# Fitting a nanobody to a DUF4176 protein

A tryptophan on a helix, beside a phenylalanine and an isoleucine, is the landmark of this site on a DUF4176 domain-containing protein from Bacillaceae. The site also includes a strand edge and acidic loops.

Target sequence: MLPIGSIVLLHDGEQKLMITGRKPIVENIRKEEVYMDYIACTYPSGVLDEDVYFFNQEDIAEVVFTGYAAEEEAEIARFIKDWEELTPLKKGRINDELLVE

Starting nanobody: QLQLVESGGGLVQAGGSLRLSCTASGRPRPMGWFRQGPGKEREFVASISRSGRRTYYADSVKGRFTISRDNAKNTLYLQMNSLKSEDTAVYYCAKYTAERTEDVINDWVARWVWGKGTRVTVSS

The two are predicted to dock like this:
Amino acid sequence: MLPIGSIVLLHDGEQKLMITGRKPIVENIRKEEVYMDYIACTYPSGVLDEDVYFFNQEDIAEVVFTGYAAEEEAEIARFIKDWEELTPLKKGRINDELLVE
Amino acid sequence: QLQLVESGGGLVQAGGSLRLSCTASGRPRPMGWFRQGPGKEREFVASISRSGRRTYYADSVKGRFTISRDNAKNTLYLQMNSLKSEDTAVYYCAKYTAERTEDVINDWVARWVWGKGTRVTVSS
């Protein structure tokens, strides 16, 4: 799991994206709540008018830059892993739900 | 404040065609069409990716409806052909939006947000 501030490229995109959060909850086309691995904004523009991207680890083609990761990142990553193991939510997929792209 | 404006609805005979349009403000994002028929719940019709390269359709409209977009004009379209009486509904343009929450871990949520809708009536 990449830390926030990481910059990535998706398989189908040339737009650099900066990860701003992990495990967002999103509504699919059937109005069901699912979760994804990442939410990101455009790099270098940042978050403008809710213009954000949702994707999973498998959708990343390239990690351009790995964000800052110290002891507090390791602590948050453990909490996120524990939440994922217990959540009743299904994991969403970028292409099945048109949630991001 | 309205950021989605639908148009193109009306009365049409079965077998006919209509083209719906929707203008949206802001940067391109995933968009779609939903509809609500008389006495029914709102249902998914079609969606299109931010770039326009990927589309999805409900089984009931595959082969008859085409979703498309023109990002230079901030406009979403739904071409509806071979219309049937069961297609009678209010059609809603929708955009996919995100907002912050107060949750510790899941601090972002995203959902579909709809416009006011445009009525389509298909007569037999």

Every structure and outcome here reflects how a prediction model sees the interface, and none was measured in a lab. Numbering runs sequentially along each chain, without an antibody scheme. Residues belong to the nanobody unless marked as the target's.

## The helix face and its surroundings

The first variant is I48L+R53H+A98W+I105M. In the starting design, I48 has no steady partner, R53 forms a salt bridge with target E101, A98 rests on target F54, and I105 lies against target F79, I80 and W83. The modelled interface deteriorates, and no reliable binding arrangement emerges. The loss of a positive charge or the bulk of tryptophan could be responsible.

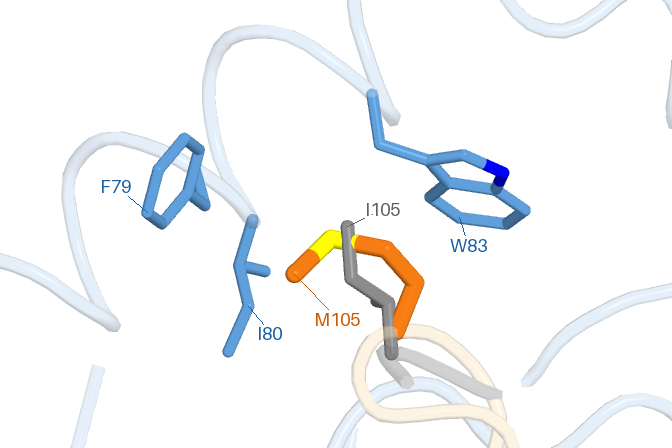
I105M beside target F79, I80 and W83, with the old side chain gray, the new one orange and target residues blue. These views use one predicted model apiece and draw its polar contacts as dashes; the description keeps to bonds found in a majority of the models.

Next comes S49K+R50V+N106F+V109F. S49 touches target E101, R50 engages target D51, V52 and Y53, and V109 grazes target I25. N106 sits against target I25 and hydrogen bonds to the target's K23 backbone and W83. Here the modelled interface deteriorates sharply, and the nanobody cannot be placed with confidence. Removing both the N106 amide and R50's salt bridge to target D51 is a plausible cause.

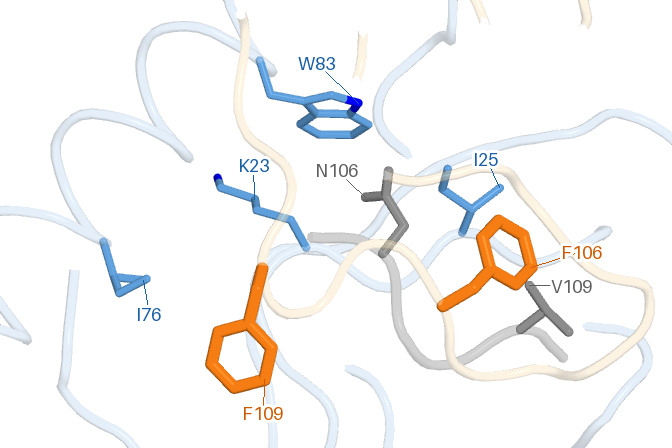
N106F and V109F with target K23, I25, I76 and W83.

T97V+I105V changes a threonine that brushes target E50 and the isoleucine on the target helix. The modelled interface improves, making this the running best. Both valines keep their predecessors' partners, so the contacts do not explain the gain. A shorter branched side chain may sit more comfortably against the helix, though either replacement could contribute.

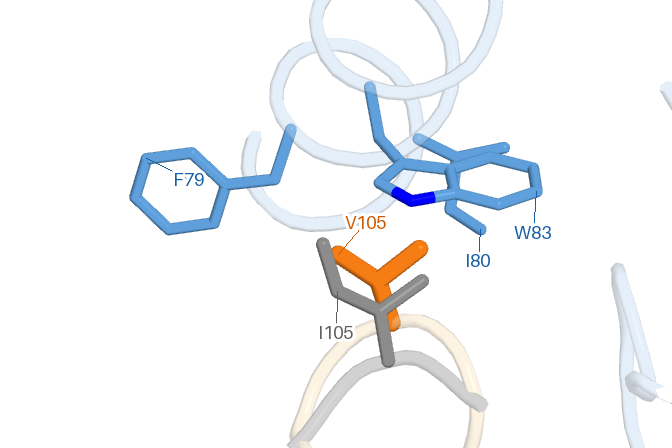
I105V against target F79, I80 and W83.

## Along the strand edge

R29G+A98V+R111F is built on that design. R29 forms a salt bridge with target E50, A98 now only skims target I39, E50, V52 and F54, and R111 lies against target E27. Again the modelled interface improves, and all three replacements are carried forward. V98 settles on target F54, F111 stays on target E27, and R27 picks up target E50 as G29 lets go. Better filling at 98 may outweigh some contacts lost by R50 and Y96.

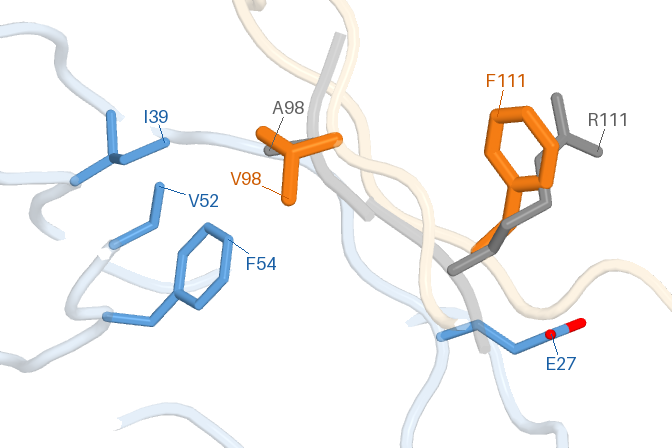
A98V and R111F with target E27, I39, V52 and F54.

P30R+V98Y+D107P+F111R revisits V98 and F111, along with P30 on target L99 and D107, which grazes target G21 and R22. The modelled interface deteriorates. R30 gains hydrogen bonds to the backbone of target L98 and V100, while Y98 leaves target F54 for target D49, E50 and V52. Tyrosine may be too large for the spot valine fills.

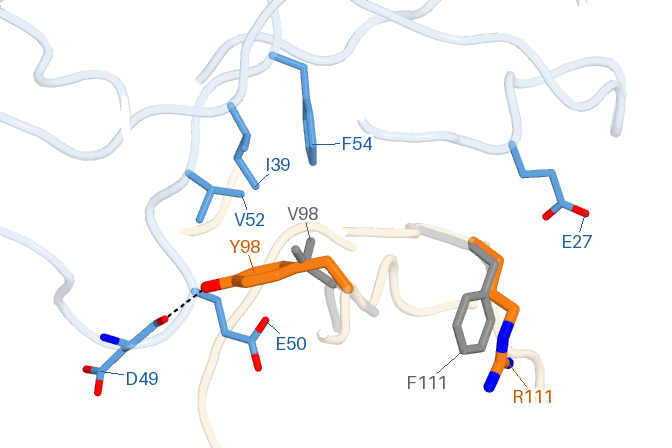
V98Y and F111R with target E27, I39, D49, E50, V52 and F54.

In E102D+V104G+N106P+F111R, the outgoing E102 has no steady partner, V104 brushes target F79, N106 links target K23 and W83, and F111 meets target E27. The modelled interface deteriorates badly, leaving no dependable placement. Proline lacks asparagine's hydrogen bond donors, and together with glycine it could reshape this long loop, CDR3.

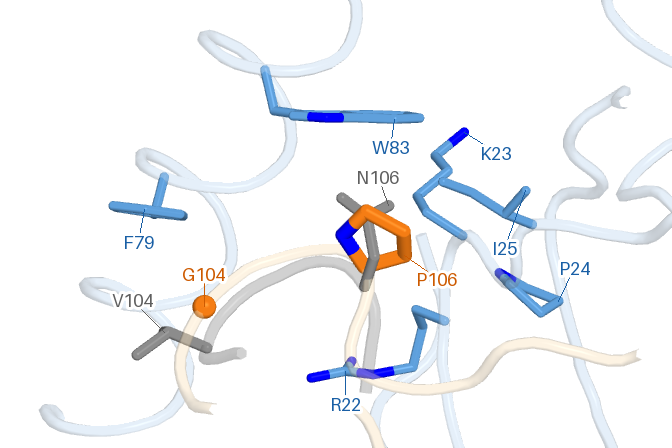
N106P and V104G near target R22, K23, P24, I25, F79 and W83.

D107P+F111R repeats part of an earlier set, at the light contact with target G21 and R22 and the contact with target E27. The modelled interface is essentially unchanged, and the running best stays. P107 still grazes target R22, and R111 rests on target E27. This suggests that P30R or V98Y caused that set's setback.

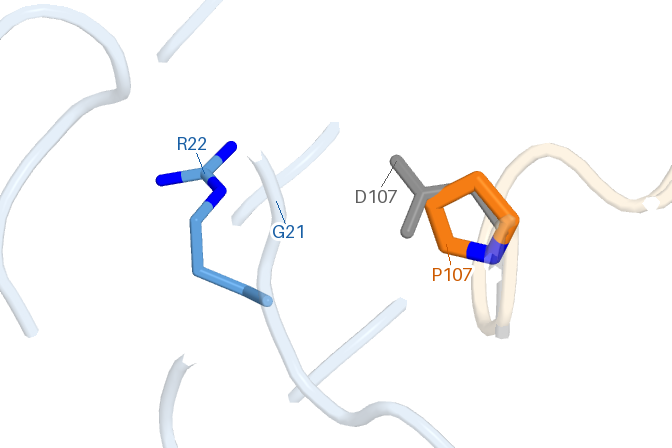
D107P beside target G21 and R22.

R54S+F111E replaces an arginine skimming target V100 and E101, plus the phenylalanine on target E27. The modelled interface deteriorates. S54 has no steady contact, while E111 remains against target E27. Repulsion between the glutamates is a reasonable inference, although losing the arginine's charge could add to it.

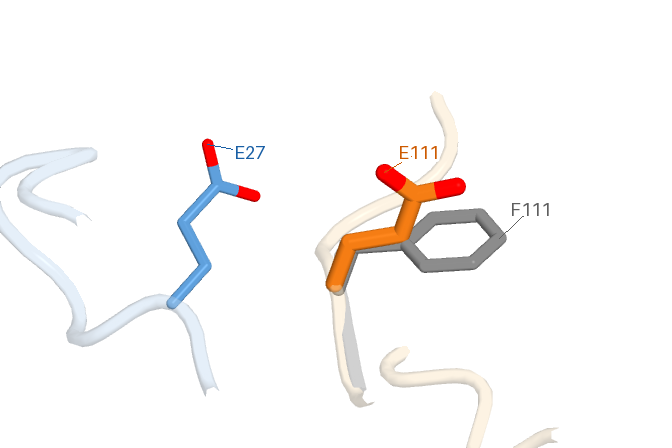
F111E next to target E27.

## Where helix, strand and loops meet

P28K+S49Y+V105R alters P28, lightly touching target E50, S49, lightly touching target L99 and E101, and V105 on the target helix. The modelled interface deteriorates by a wide margin. K28 and Y49 gain contacts, but R105 loses target I80 and R50 loses its salt bridge to target D51. A charge on the hydrophobic helix face is probably costly.

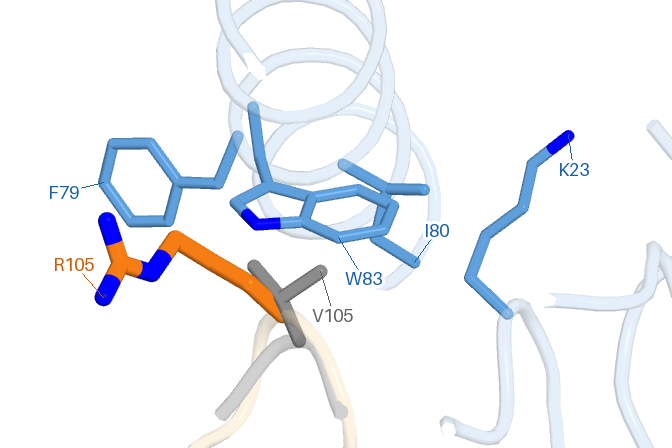
V105R with target K23, F79, I80 and W83.

In I48R+Y96K+V109A, the original I48 has no steady partner, Y96 hydrogen bonds to the backbone of target E27, and V109 grazes target I25. With these replacements the modelled interface deteriorates. All the new residues make only glancing contacts, and the missing tyrosine hydrogen bond is the most visible candidate for the decline.

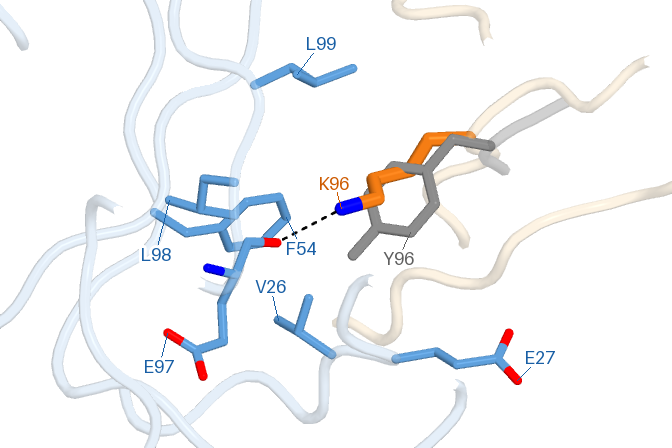
Y96K among target V26, E27, F54, E97, L98 and L99.

P28A+M31W involves a proline that skims target E50 and a methionine with no steady target contact. The modelled interface deteriorates. Neither new residue engages the target, and contacts elsewhere are both gained and lost, so they offer no clear explanation.

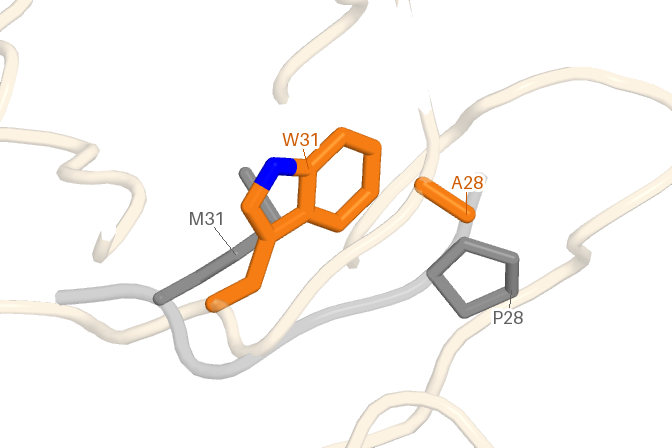
P28A and M31W, with no target residue near enough to draw.

P28R+N106I changes that same proline and the asparagine bonded to target K23 and W83. This time the modelled interface deteriorates steeply. R28 still only brushes target E50, and I106 fits against target K23, I25 and W83 without the hydrogen bonds. Hydrophobic contact seems a poor substitute for them, though R27 also loses its salt bridge to target E50.

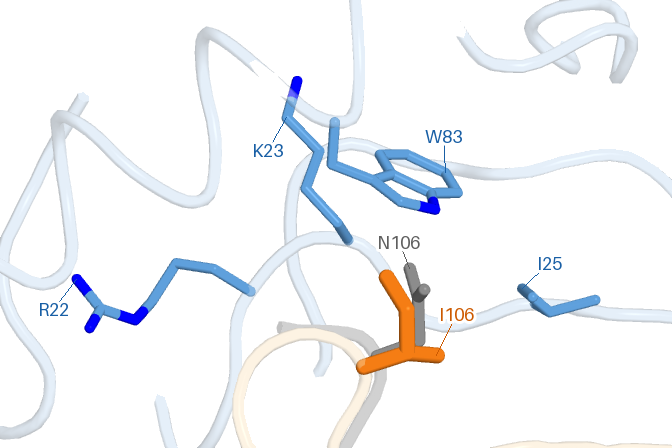
N106I with target R22, K23, I25 and W83.

S47R+S51D+A110I follows. S47 grazes target L99, and S51 hydrogen bonds to target E101. A110 pairs its backbone with target I25 and E27 while touching target V26 and F54. The modelled interface deteriorates. R47 reaches target V100, and I110 keeps the pairing and adds target I39, but D51 loses contact. Repulsion from target E101 or crowding at 110 could account for this.

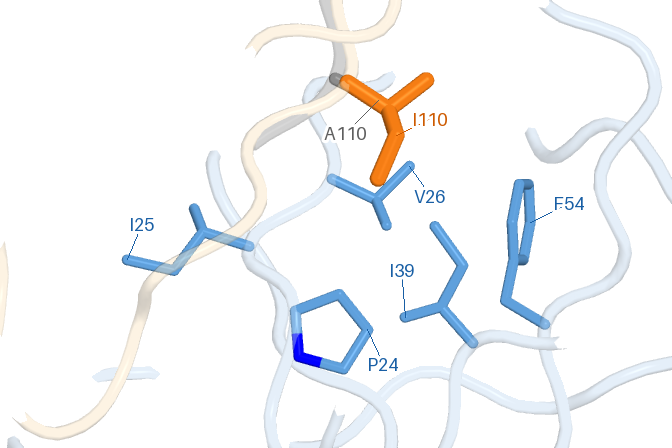
A110I with target P24, I25, V26, I39 and F54.

S49N+N106Y+F111H replaces the serine near target L99 and E101, the asparagine bridging target K23 and W83, and the phenylalanine on target E27. The modelled interface deteriorates severely, with no trustworthy arrangement of the chains. Another large decline involving N106 strengthens the inference that its small polar side chain matters.

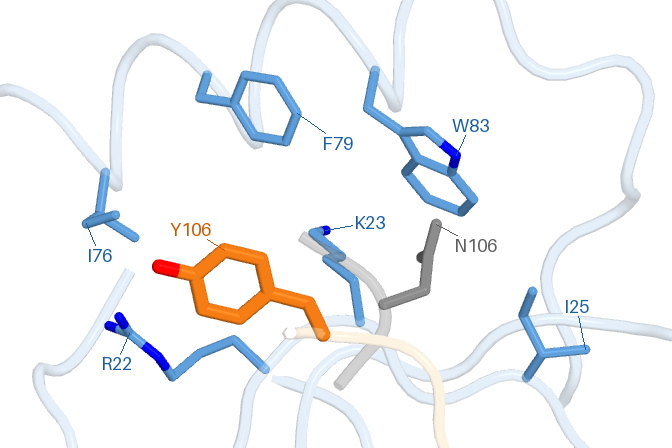
N106Y with target R22, K23, I25, I76, F79 and W83.

## The acidic loops and the adjoining strands

In P30L+R54S+E99R+D107P, the old P30 rests on target L99, R54 skims target V100 and E101, E99 has no steady partner, and D107 grazes target G21 and R22. The modelled interface improves, and this becomes the running best. L30 meets target V100 and R99 forms a salt bridge with target E50, taking over from R27. S54 and P107 make little or no contact. Reversing the charge at 99 probably suits the acidic loop, but its effect is not isolated.

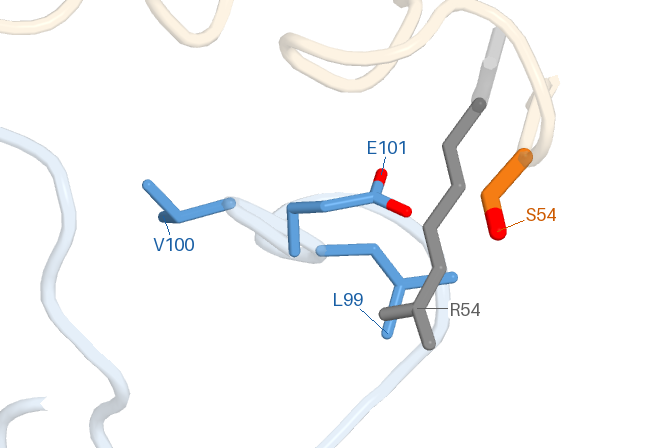
R54S near target L99, V100 and E101.

R27N+S51T+A110L starts from there. R27 now touches target L48 and forms a salt bridge with target D49, S51 hydrogen bonds to target E101, and A110 pairs with the target strand. The modelled interface deteriorates greatly. N27 touches target D49 without the salt bridge, T51 disengages, and L110 keeps the pairing while reaching target I39. Lost polar contacts and extra bulk at 110 are both plausible causes.

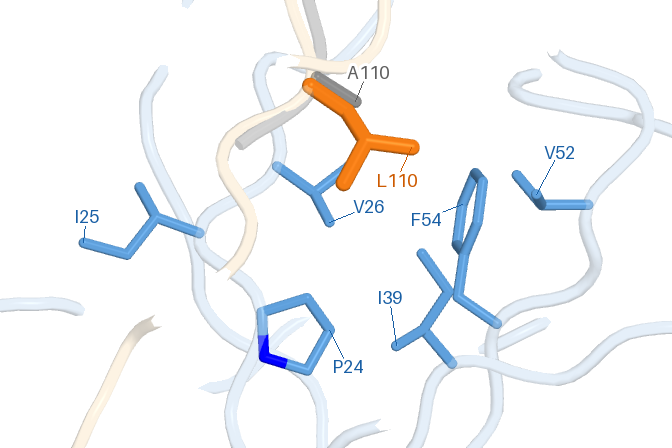
A110L with target P24, I25, V26, I39, V52 and F54.

Y56F+Y96N+V109I changes Y56 on target I29 and E97, Y96 on target E27 and F54, and V109 near target I25. The modelled interface deteriorates. F56 keeps only target I29, I109 still grazes target I25, and N96 loses both the backbone hydrogen bond and target F54. As with lysine, the result suggests that position 96 benefits from tyrosine's ring and hydroxyl.

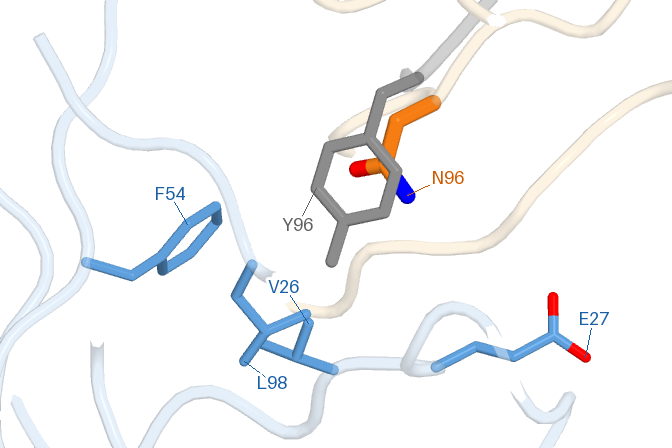
Y96N with target V26, E27, F54 and L98.

V98M+V105M+W108L+W112H replaces V98 on target E50 and F54, V105 on the target helix, W108 on target I25 and I39, and W112, whose backbone bonds to target E27. The modelled interface deteriorates drastically, and no confident set of contacts can be read. Flexible methionines may fit less well than valines, and the tryptophans may help hold CDR3 in shape.

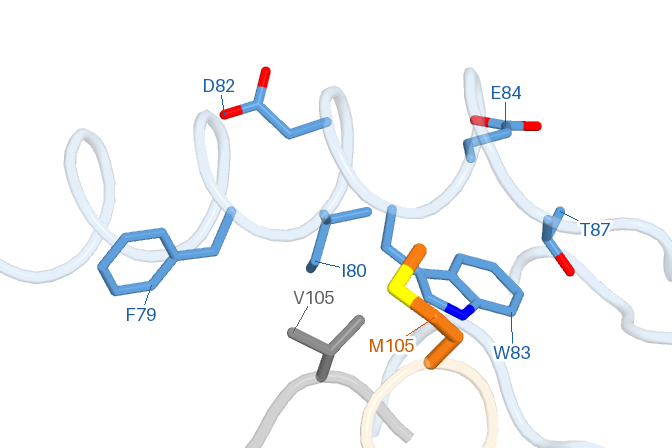
V105M, laid onto the earlier design's pose, with target F79, I80, D82, W83, E84 and T87.

## The whole interface

The best design overall carries R29G+P30L+R54S+T97V+A98V+E99R+I105V+D107P+R111F. Its modelled interface improves greatly on the starting one and is predicted with moderate confidence.

Final nanobody: QLQLVESGGGLVQAGGSLRLSCTASGRPGLMGWFRQGPGKEREFVASISRSGRSTYYADSVKGRFTISRDNAKNTLYLQMNSLKSEDTAVYYCAKYVVRRTEDVVNPWVAFWVWGKGTRVTVSS

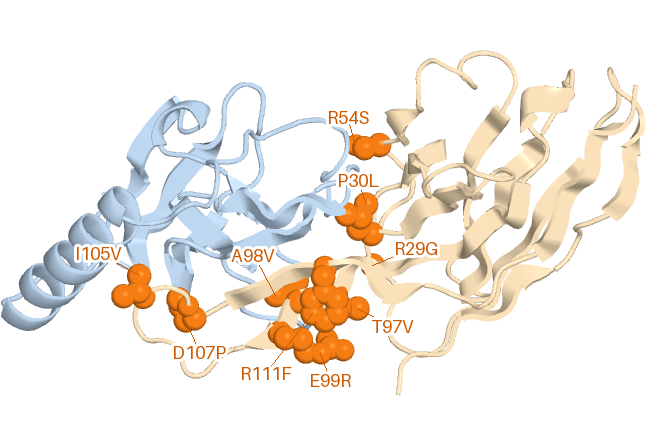
The final complex, with the target pale blue, the nanobody pale orange and side chains that differ from the start as orange spheres.

The predictions favor a CDR3 that pairs with the target's strand edge while covering its helix. W108 and A110 supply backbone hydrogen bonds to target I25 and E27, and Y96 bonds to that strand too. Compact hydrophobic side chains appear to suit position 105, against target F79, I80 and W83, and position 98, against target F54. Asparagine at 106 is the most consistent preference, since every variant replacing it fares far worse.

Around that core, the predictions favor arginines at 27, 99, 50 and 53, facing target D49, E50, D51 and E101 respectively, with small hydrogen bonding serines at 49 and 51. They argue against a charge at 105, large aromatics at 98, extra bulk at 110, and acidic residues at 51 or 111. Because every variant combines replacements, each of these preferences is an inference. Together they favor preserving the hydrogen bonds and matching the target's charge over adding contact with larger side chains.